# A minibinder for adenosylcobinamide kinase

The target is adenosylcobinamide kinase/adenosylcobinamide-phosphate guanylyltransferase from Lachnospiraceae.

Target sequence: MWLITGGAFQGKLNFALEKTGFSKEDIVDGEKCDIESIYQGKIINNFHTLIKRLIKDGKDPKEVTETVIKNNPDAIIIINEVGNGIVPIDALERQAREATGRCGTILAQNSKKVYRVLCGIGTCIKG

Starting binder sequence: GEALLIEVIRLLEYYSDDHFKAYRVVKKYIKRVEREAKNKRLVRRLKYYFEKLREVLAGGEDYDKVDAESYMSKIMAILEELLREAQQ

Predicted complex (target, then binder):
Amino acid sequence: MWLITGGAFQGKLNFALEKTGFSKEDIVDGEKCDIESIYQGKIINNFHTLIKRLIKDGKDPKEVTETVIKNNPDAIIIINEVGNGIVPIDALERQAREATGRCGTILAQNSKKVYRVLCGIGTCIKG
Amino acid sequence: GEALLIEVIRLLEYYSDDHFKAYRVVKKYIKRVEREAKNKRLVRRLKYYFEKLREVLAGGEDYDKVDAESYMSKIMAILEELLREAQQ
């Protein structure tokens, strides 16, 4: 498993495609996909948005993240960094931010490689 | 200036999950950014990628999400560079 993290619009998806040689057809969009698709996808983009969807649906993001690790161990996971800025006022947004941080830690611990992308440049921080 | 660029970047980060909302942020502020920015070359590049983003999003629900993300990443990089220059 690989984890690719970084700020919004820093070039994470393009970095993933260039690094792996996969195509846009290999991308599962965490924002809009059927949830079951995450267990078979090559690149799972927007994992932080998937976490928010899971919370909204009353599902446990930690359990789903652990299931992805078990059932899709070769996946490339793309996640936005949890910001250090103002804590969101909305309860759903706060829960999603906290869960994204916890799931990101679990993903990093179970990944062979972790990259941080800043300004289109990926730095290997694990592996 | 600096205050404008900080606000636009913050809004883009907030709406990063939705290319249409991010596009609307750029659309709302691009003329003010053009007017206030000193670096004409960066402004020309900004306008270029804004038009490319608009063209991609015109495809509706089946728009090319990879191209949209790439154009937004170029827009963000340009805005960040304009901000760095304004802070000199």
């Amino acid at each position: 498993m690989w984890l690719i993290t970084g700020g919004a619009f820093q070039g994470k998806l393009n970095f993933a495609l260039e690094k792996t040689g996969f195509s846009k057809e290999d991308i599962v969009d965490g924002e809009k996909c059927d949830i079951e698709s995450i267990y078979q996808g090559k690149i799972i983009n927007n994992f932080h948005t998937l976490i928010k969807r899971l919370i909204k649906d009353g599902k446990d993001p930690k359990e789903v993240t652990e299931t992805v690790i078990k059932n899709n161990p070769d996946a490339i996971i793309i996640i936005n960094e949890v910001g250090n800025g103002i804590v969101p006022i909305d309860a759903l947004e706060r829960q999603a931010r906290e869960a994204t941080g916890r799931c990101g830690t679990i993903l990093a611990q179970n990944s062979k490689k972790v990259y941080r992308v800043l300004c289109g440049i990926g730095t290997c921080i694990k592996g | 200036g600096e205050a404008l660029l900080i606000e636009v970047i913050r809004l883009l980060e907030y709406y990063s999950d939705d290319h249409f909302k991010a596009y609307r942020v750029v659309k709302k502020y691009i003329k003010r950014v053009e007017r206030e920015a000193k670096n004409k070359r960066l402004v020309r590049r900004l306008k270029y990628y804004f038009e490319k983003l608009r063209e991609v999003l015109a495809g509706g629900e089946d728009y090319d999400k990879v191209d949209a993300e790439s154009y937004m990443s170029k827009i963000m990089a340009i805005l960040e560079e304009l901000l760095r220059e304004a802070q000199q």

All structures and binding effects described here are computed predictions, not measurements.

## Along the binder's helix 4

Would Val66→Leu in the starting binder be considered an affinity-maturing change?

Prediction: No, it erodes affinity sharply. Val66 rests against target Leu17 and Lys24, whereas the leucine variant has no reliably modelled binding position. The longer side chain may fit poorly here, and the starting design remains the baseline.

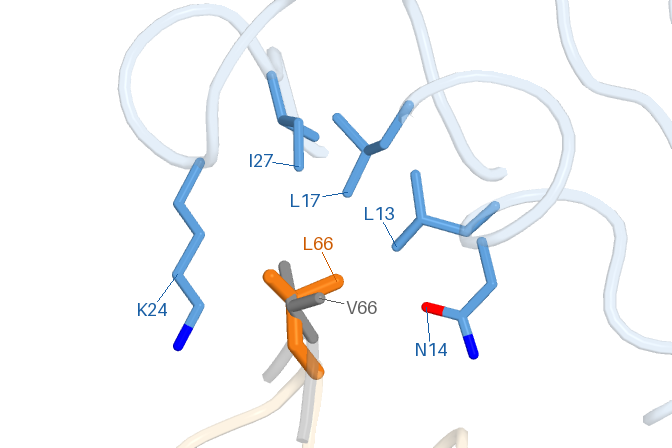
Val66→Leu, with the old side chain in gray, the new one in orange, and target Leu13, Asn14, Leu17, Lys24 and Ile27 in blue. Here and below, any dashes link polar atoms that lie close in one sampled model; some don't hold up in repeat predictions, and the text doesn't count them.

Would Glu69→Ile be a step backward for this binder?

Prediction: Yes, binding worsens greatly. Although charged, Glu69 lies against the hydrophobic target residues Phe9 and Leu13. With isoleucine, the binder's placement becomes uncertain. Glutamate may offer a useful combination of a nonpolar stem and a tip that tolerates water.

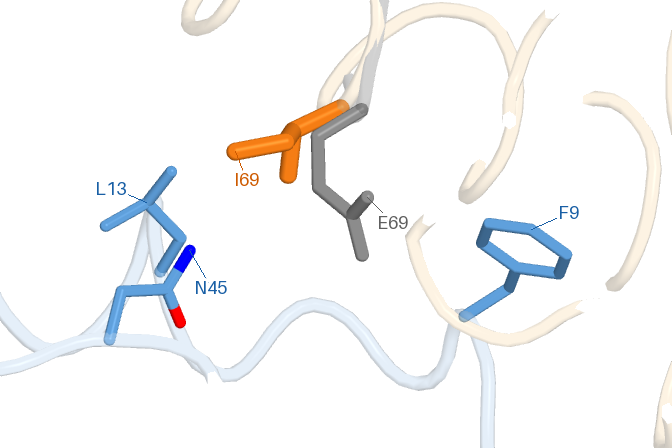
Glu69→Ile, overlaid on the baseline pose, with target Phe9, Leu13 and Asn45.

Suppose Glu80→Arg were present. Would this design become a poorer binder of the target?

Prediction: Yes, a poorer one. Glu80 forms a hydrogen bond with target Gln10, and no dependable complex emerges with arginine. The edit both lengthens the side chain and reverses its charge, so either could be responsible.

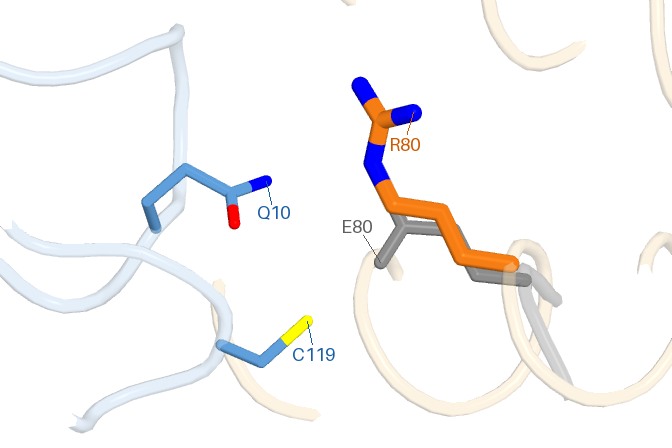
Glu80→Arg with target Gln10 and Cys119.

Is the Val66→Ile variant affinity-enhancing, affinity-reducing or neutral toward the target?

Prediction: Strongly affinity-reducing. Isoleucine keeps valine's branching and adds just one carbon, yet the binder can no longer be placed with confidence. Together with the leucine result, this suggests that space beside target Leu17 and Lys24 is limited.

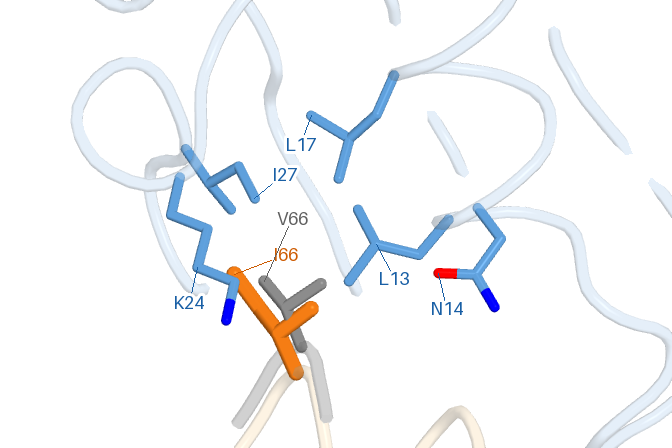
Val66→Ile with target Leu13, Asn14, Leu17, Lys24 and Ile27.

Would Met76→Ile count as an affinity-maturing edit?

Prediction: No, it erodes affinity severely. Met76 packs against target Phe9, and the variant yields no trustworthy arrangement. Flexible methionine can probably adapt to the aromatic ring in a way that isoleucine, branched next to the backbone, cannot.

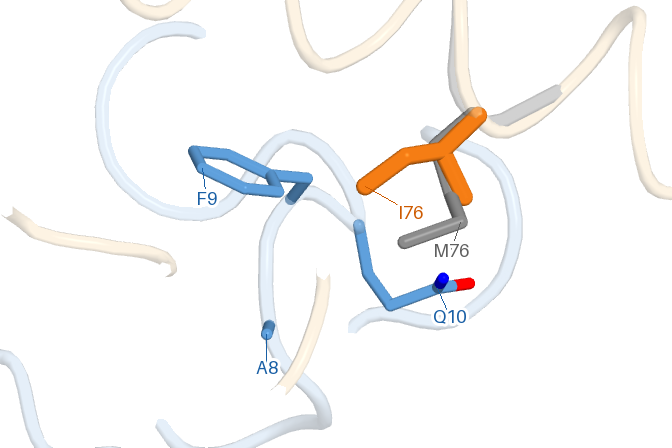
Met76→Ile, overlaid on the baseline pose, with target Ala8, Phe9 and Gln10.

Would Glu80→Met set this binder back?

Prediction: No, it is a step forward. Position 80 trades its hydrogen bond with target Gln10 for packing against target Cys119, a plausible partner for a flexible, nonpolar side chain. Elsewhere, binder Leu12 gains contact with target Phe9 and binder Ser73 gains a hydrogen bond to the backbone of target Gly11, while binder Ser16 loses contact with target Ala8. The benefit may come partly from these wider adjustments. Met80 is carried forward in the new baseline.

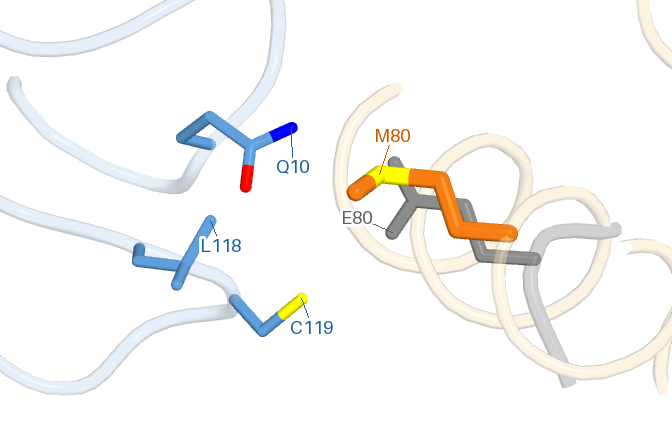
Glu80→Met with target Gln10, Leu118 and Cys119.

## Polar contacts from helix 4 and the loop after helix 1

Suppose Lys65→Thr were added. Would the design bind more poorly?

Prediction: Yes, more poorly. Lys65, in helix 4, forms a salt bridge with target Asp29, while the short, neutral threonine only grazes target Lys32. Binder Ser16 regains contact with target Ala8, but that apparently does not make up for the lost charge pair.

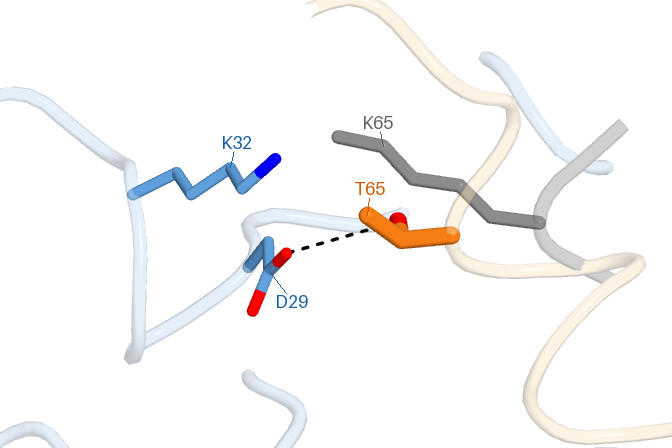
Lys65→Thr with target Asp29 and Lys32.

Should the Asp17→Phe variant be classed as affinity-enhancing, affinity-reducing or neutral?

Prediction: Affinity-reducing. From the binder's loop, Asp17 hydrogen-bonds to target His48 and Thr49 and also packs against Thr49. Phenylalanine keeps only the packing. Hydrogen bonds from binder Ser70 to target Asn14 and from binder Ser73 to the target Gly11 backbone also disappear, although binder Ser16 again meets target Ala8. The ring seems to offer too little in return.

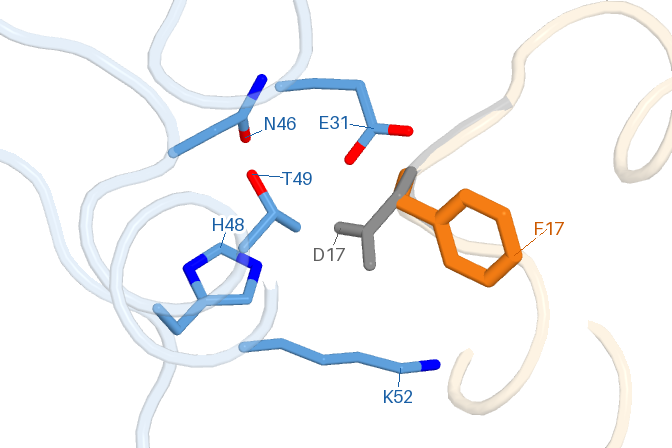
Asp17→Phe with target Glu31, Asn46, His48, Thr49 and Lys52.

## Around target Ala8, Phe9 and Cys119

Would Met76→Lys be expected to mature the binder's affinity?

Prediction: No, affinity falls steeply. Methionine's contact with target Phe9 gives way to a complex too uncertain to interpret. Lysine is also long and flexible, but charged. Since isoleucine fares badly too, the site appears to need both methionine's shape and its nonpolar character.

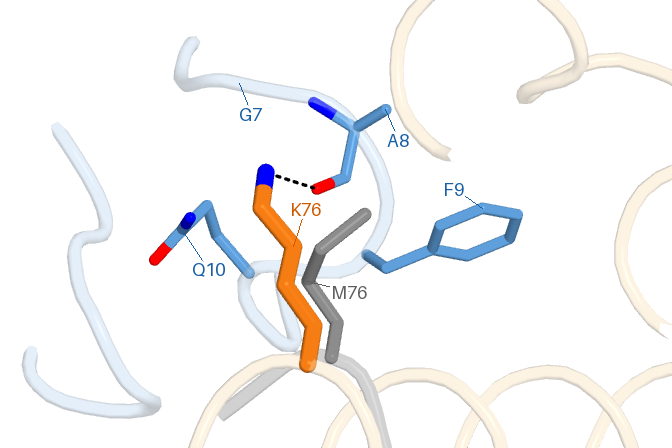
Met76→Lys with target Gly7, Ala8, Phe9 and Gln10.

Would Glu13→Asp be a step backward for this binder?

Prediction: Yes, binding worsens. Glu13, in helix 1, sits against target Ala8, which aspartate scarcely reaches. The charge is unchanged, so the shorter side chain is a likely cause, perhaps along with aspartate's weaker tendency to form helices.

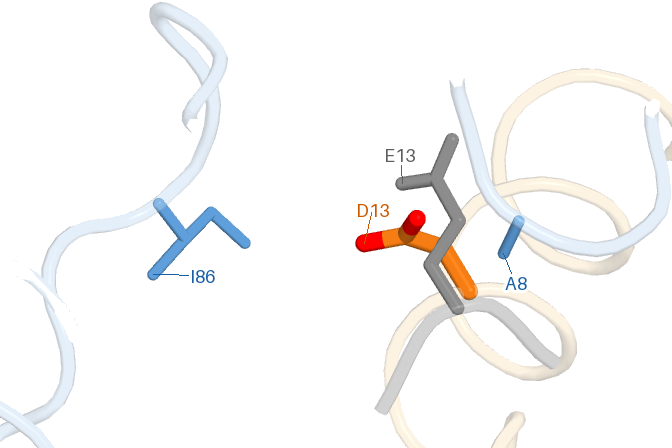
Glu13→Asp with target Ala8 and Ile86.

Suppose the baseline carried Met80→Gly. Would it become a poorer binder?

Prediction: Yes, a much poorer one. Met80 leans on target Cys119, whereas glycine makes no lasting contact. Binder Leu12 also loses its contact with target Phe9, and binder Asp17 its hydrogen bonds to target His48 and Thr49. Removing the side chain may loosen helix 4 and shift how the whole binder sits.

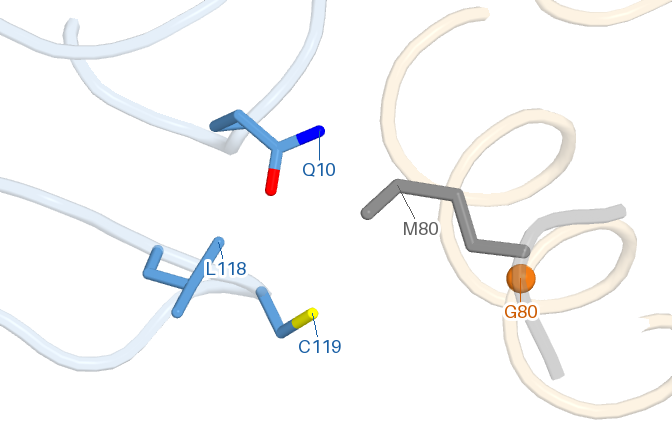
Met80→Gly with target Gln10, Leu118 and Cys119.

With Met80 now in the baseline, is Glu69→Ile affinity-enhancing, affinity-reducing or neutral?

Prediction: Strongly affinity-reducing, as before. Glu69 still lies against target Phe9 and Leu13 in the baseline, and isoleucine again leaves the binding position unresolved. The gain at position 80 does not rescue this edit.

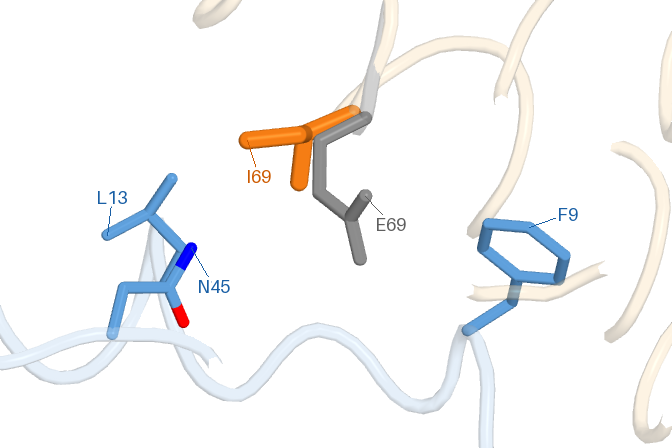
Glu69→Ile, superimposed on the baseline pose, with target Phe9, Leu13 and Asn45.

Would Glu69→Leu be considered an affinity-maturing change?

Prediction: No, it erodes affinity heavily. Leucine generally suits helices better than isoleucine, but it too gives no reliable complex. Branching next to the backbone is therefore unlikely to be the whole problem. Glutamate's charge or slender stem may matter beside target Phe9 and Leu13, though the contacts do not show which.

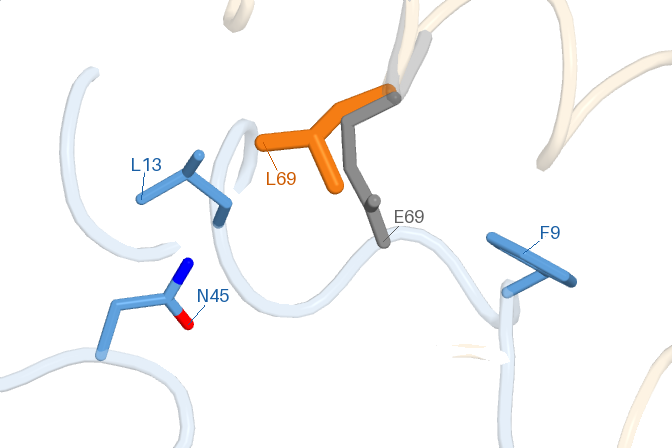
Glu69→Leu, overlaid on the baseline pose, with target Phe9, Leu13 and Asn45.

## Helix 2 and the loop leading into it

Would Ala22→Trp be a setback for this binder?

Prediction: Yes, binding becomes far worse. The methyl group of Ala22, in helix 2, touches target Phe9, while the tryptophan variant finds no convincing fit. Several binder side chains already surround that ring, probably leaving no room for so large an addition.

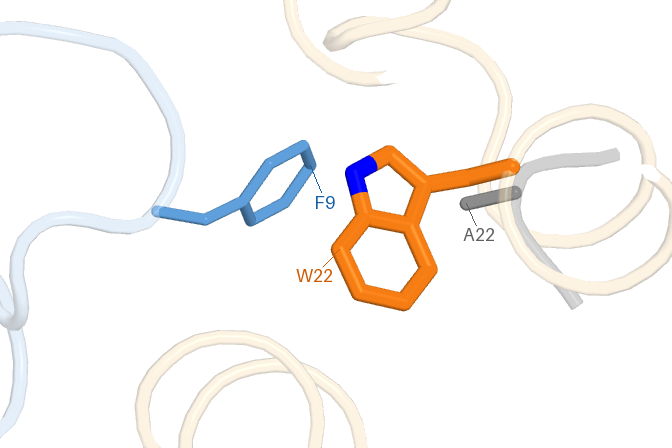
Ala22→Trp with target Phe9.

Suppose Asp17→Pro were present. Would this design become a poorer binder of the target?

Prediction: No, a better one. Proline gives up aspartate's hydrogen bonds to target His48 and Thr49, but nestles against target Glu31 and Asn46 as well as Thr49. Phenylalanine loses the same bonds without that broader packing, so the compact ring may simply fit better. Proline could also stiffen the loop in a useful shape. Pro17 joins Met80 in the baseline.

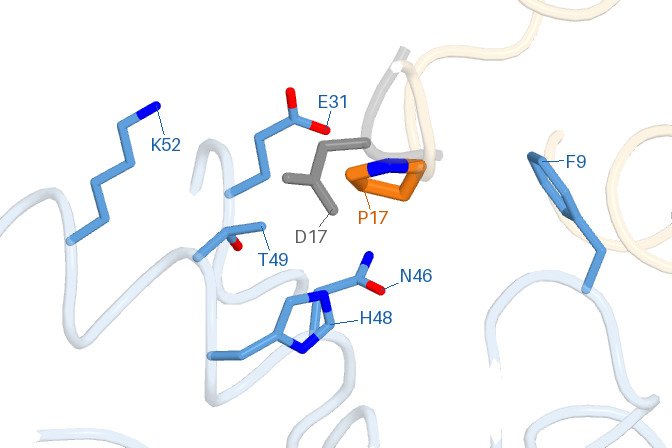
Asp17→Pro with target Phe9, Glu31, Asn46, His48, Thr49 and Lys52.

Does the His19→Ser variant count as affinity-enhancing, affinity-reducing or neutral?

Prediction: Strongly affinity-reducing. His19, in helix 2, only brushes target Phe9, and serine makes no consistent contact. That local difference hardly explains so large an effect. However, binder Glu69 also loses its packing against Phe9, and binder Ser73 loses its hydrogen bonds to the backbone of target Phe9 and Gly11. Histidine may support these contacts indirectly.

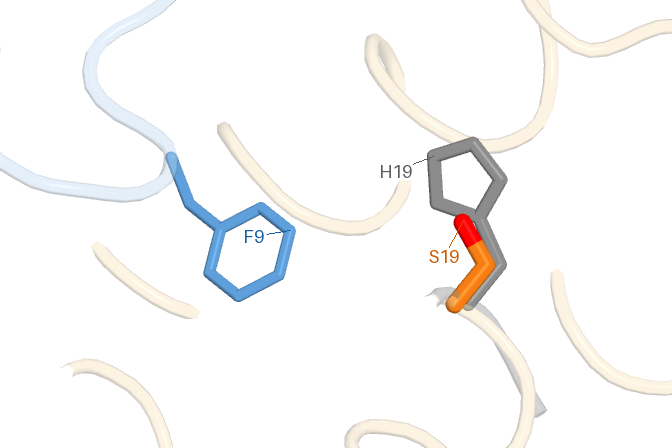
His19→Ser with target Phe9.

## The interface as a whole

The best design overall carries Asp17→Pro + Glu80→Met. It is predicted to bind far better than the starting design, with a confidently modelled interface.

Final binder sequence: GEALLIEVIRLLEYYSPDHFKAYRVVKKYIKRVEREAKNKRLVRRLKYYFEKLREVLAGGEDYDKVDAESYMSKIMAILMELLREAQQ

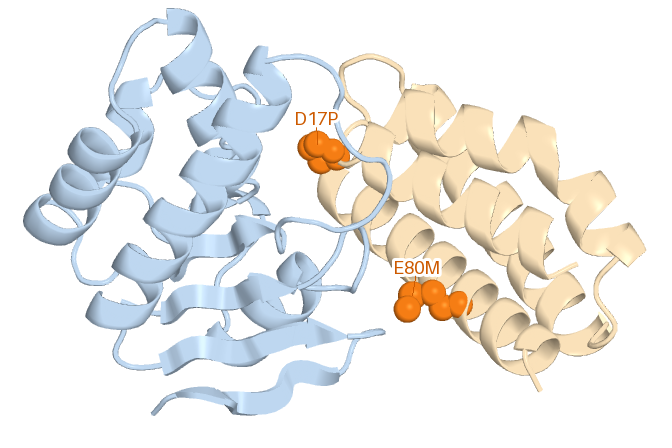
The whole final complex, with the target in pale blue, the binder in pale orange, and the side chains from Asp17→Pro + Glu80→Met as orange spheres.

The predictions favor a binder that closely surrounds target Phe9. Binder Leu12, Ser16, Ala22, Glu69, Met72 and Met76 all pack against it, while Ser73 hydrogen-bonds to the target backbone at Phe9 and Gly11. Among the side chains compared, the preferred ones are a small alanine at 22, glutamate at 69, a flexible, nonpolar methionine at 76, and histidine at 19 despite its light contact.

Around that center, the predictions favor binder Met80 against target Cys119 and a compact Pro17 against target Glu31, Asn46 and Thr49. Binder Val66 suits the space by target Leu17 and Lys24, and binder Glu13 has the length to reach target Ala8. Lysine, which can pair with target Asp29, is preferred to threonine at 65. Binder Asp64 forms a salt bridge with target Lys24, though no variant tests it.

The edits to avoid, by these predictions, are added bulk at binder positions 22 and 66, isoleucine or leucine at 69, isoleucine or lysine at 76, arginine or glycine at 80, phenylalanine at 17, and shorter side chains at 13, 19 and 65. Hydrophobicity alone is a poor guide: both predicted gains replace an acidic residue with a nonpolar one, but in each case the new side chain also finds new target surface to pack against.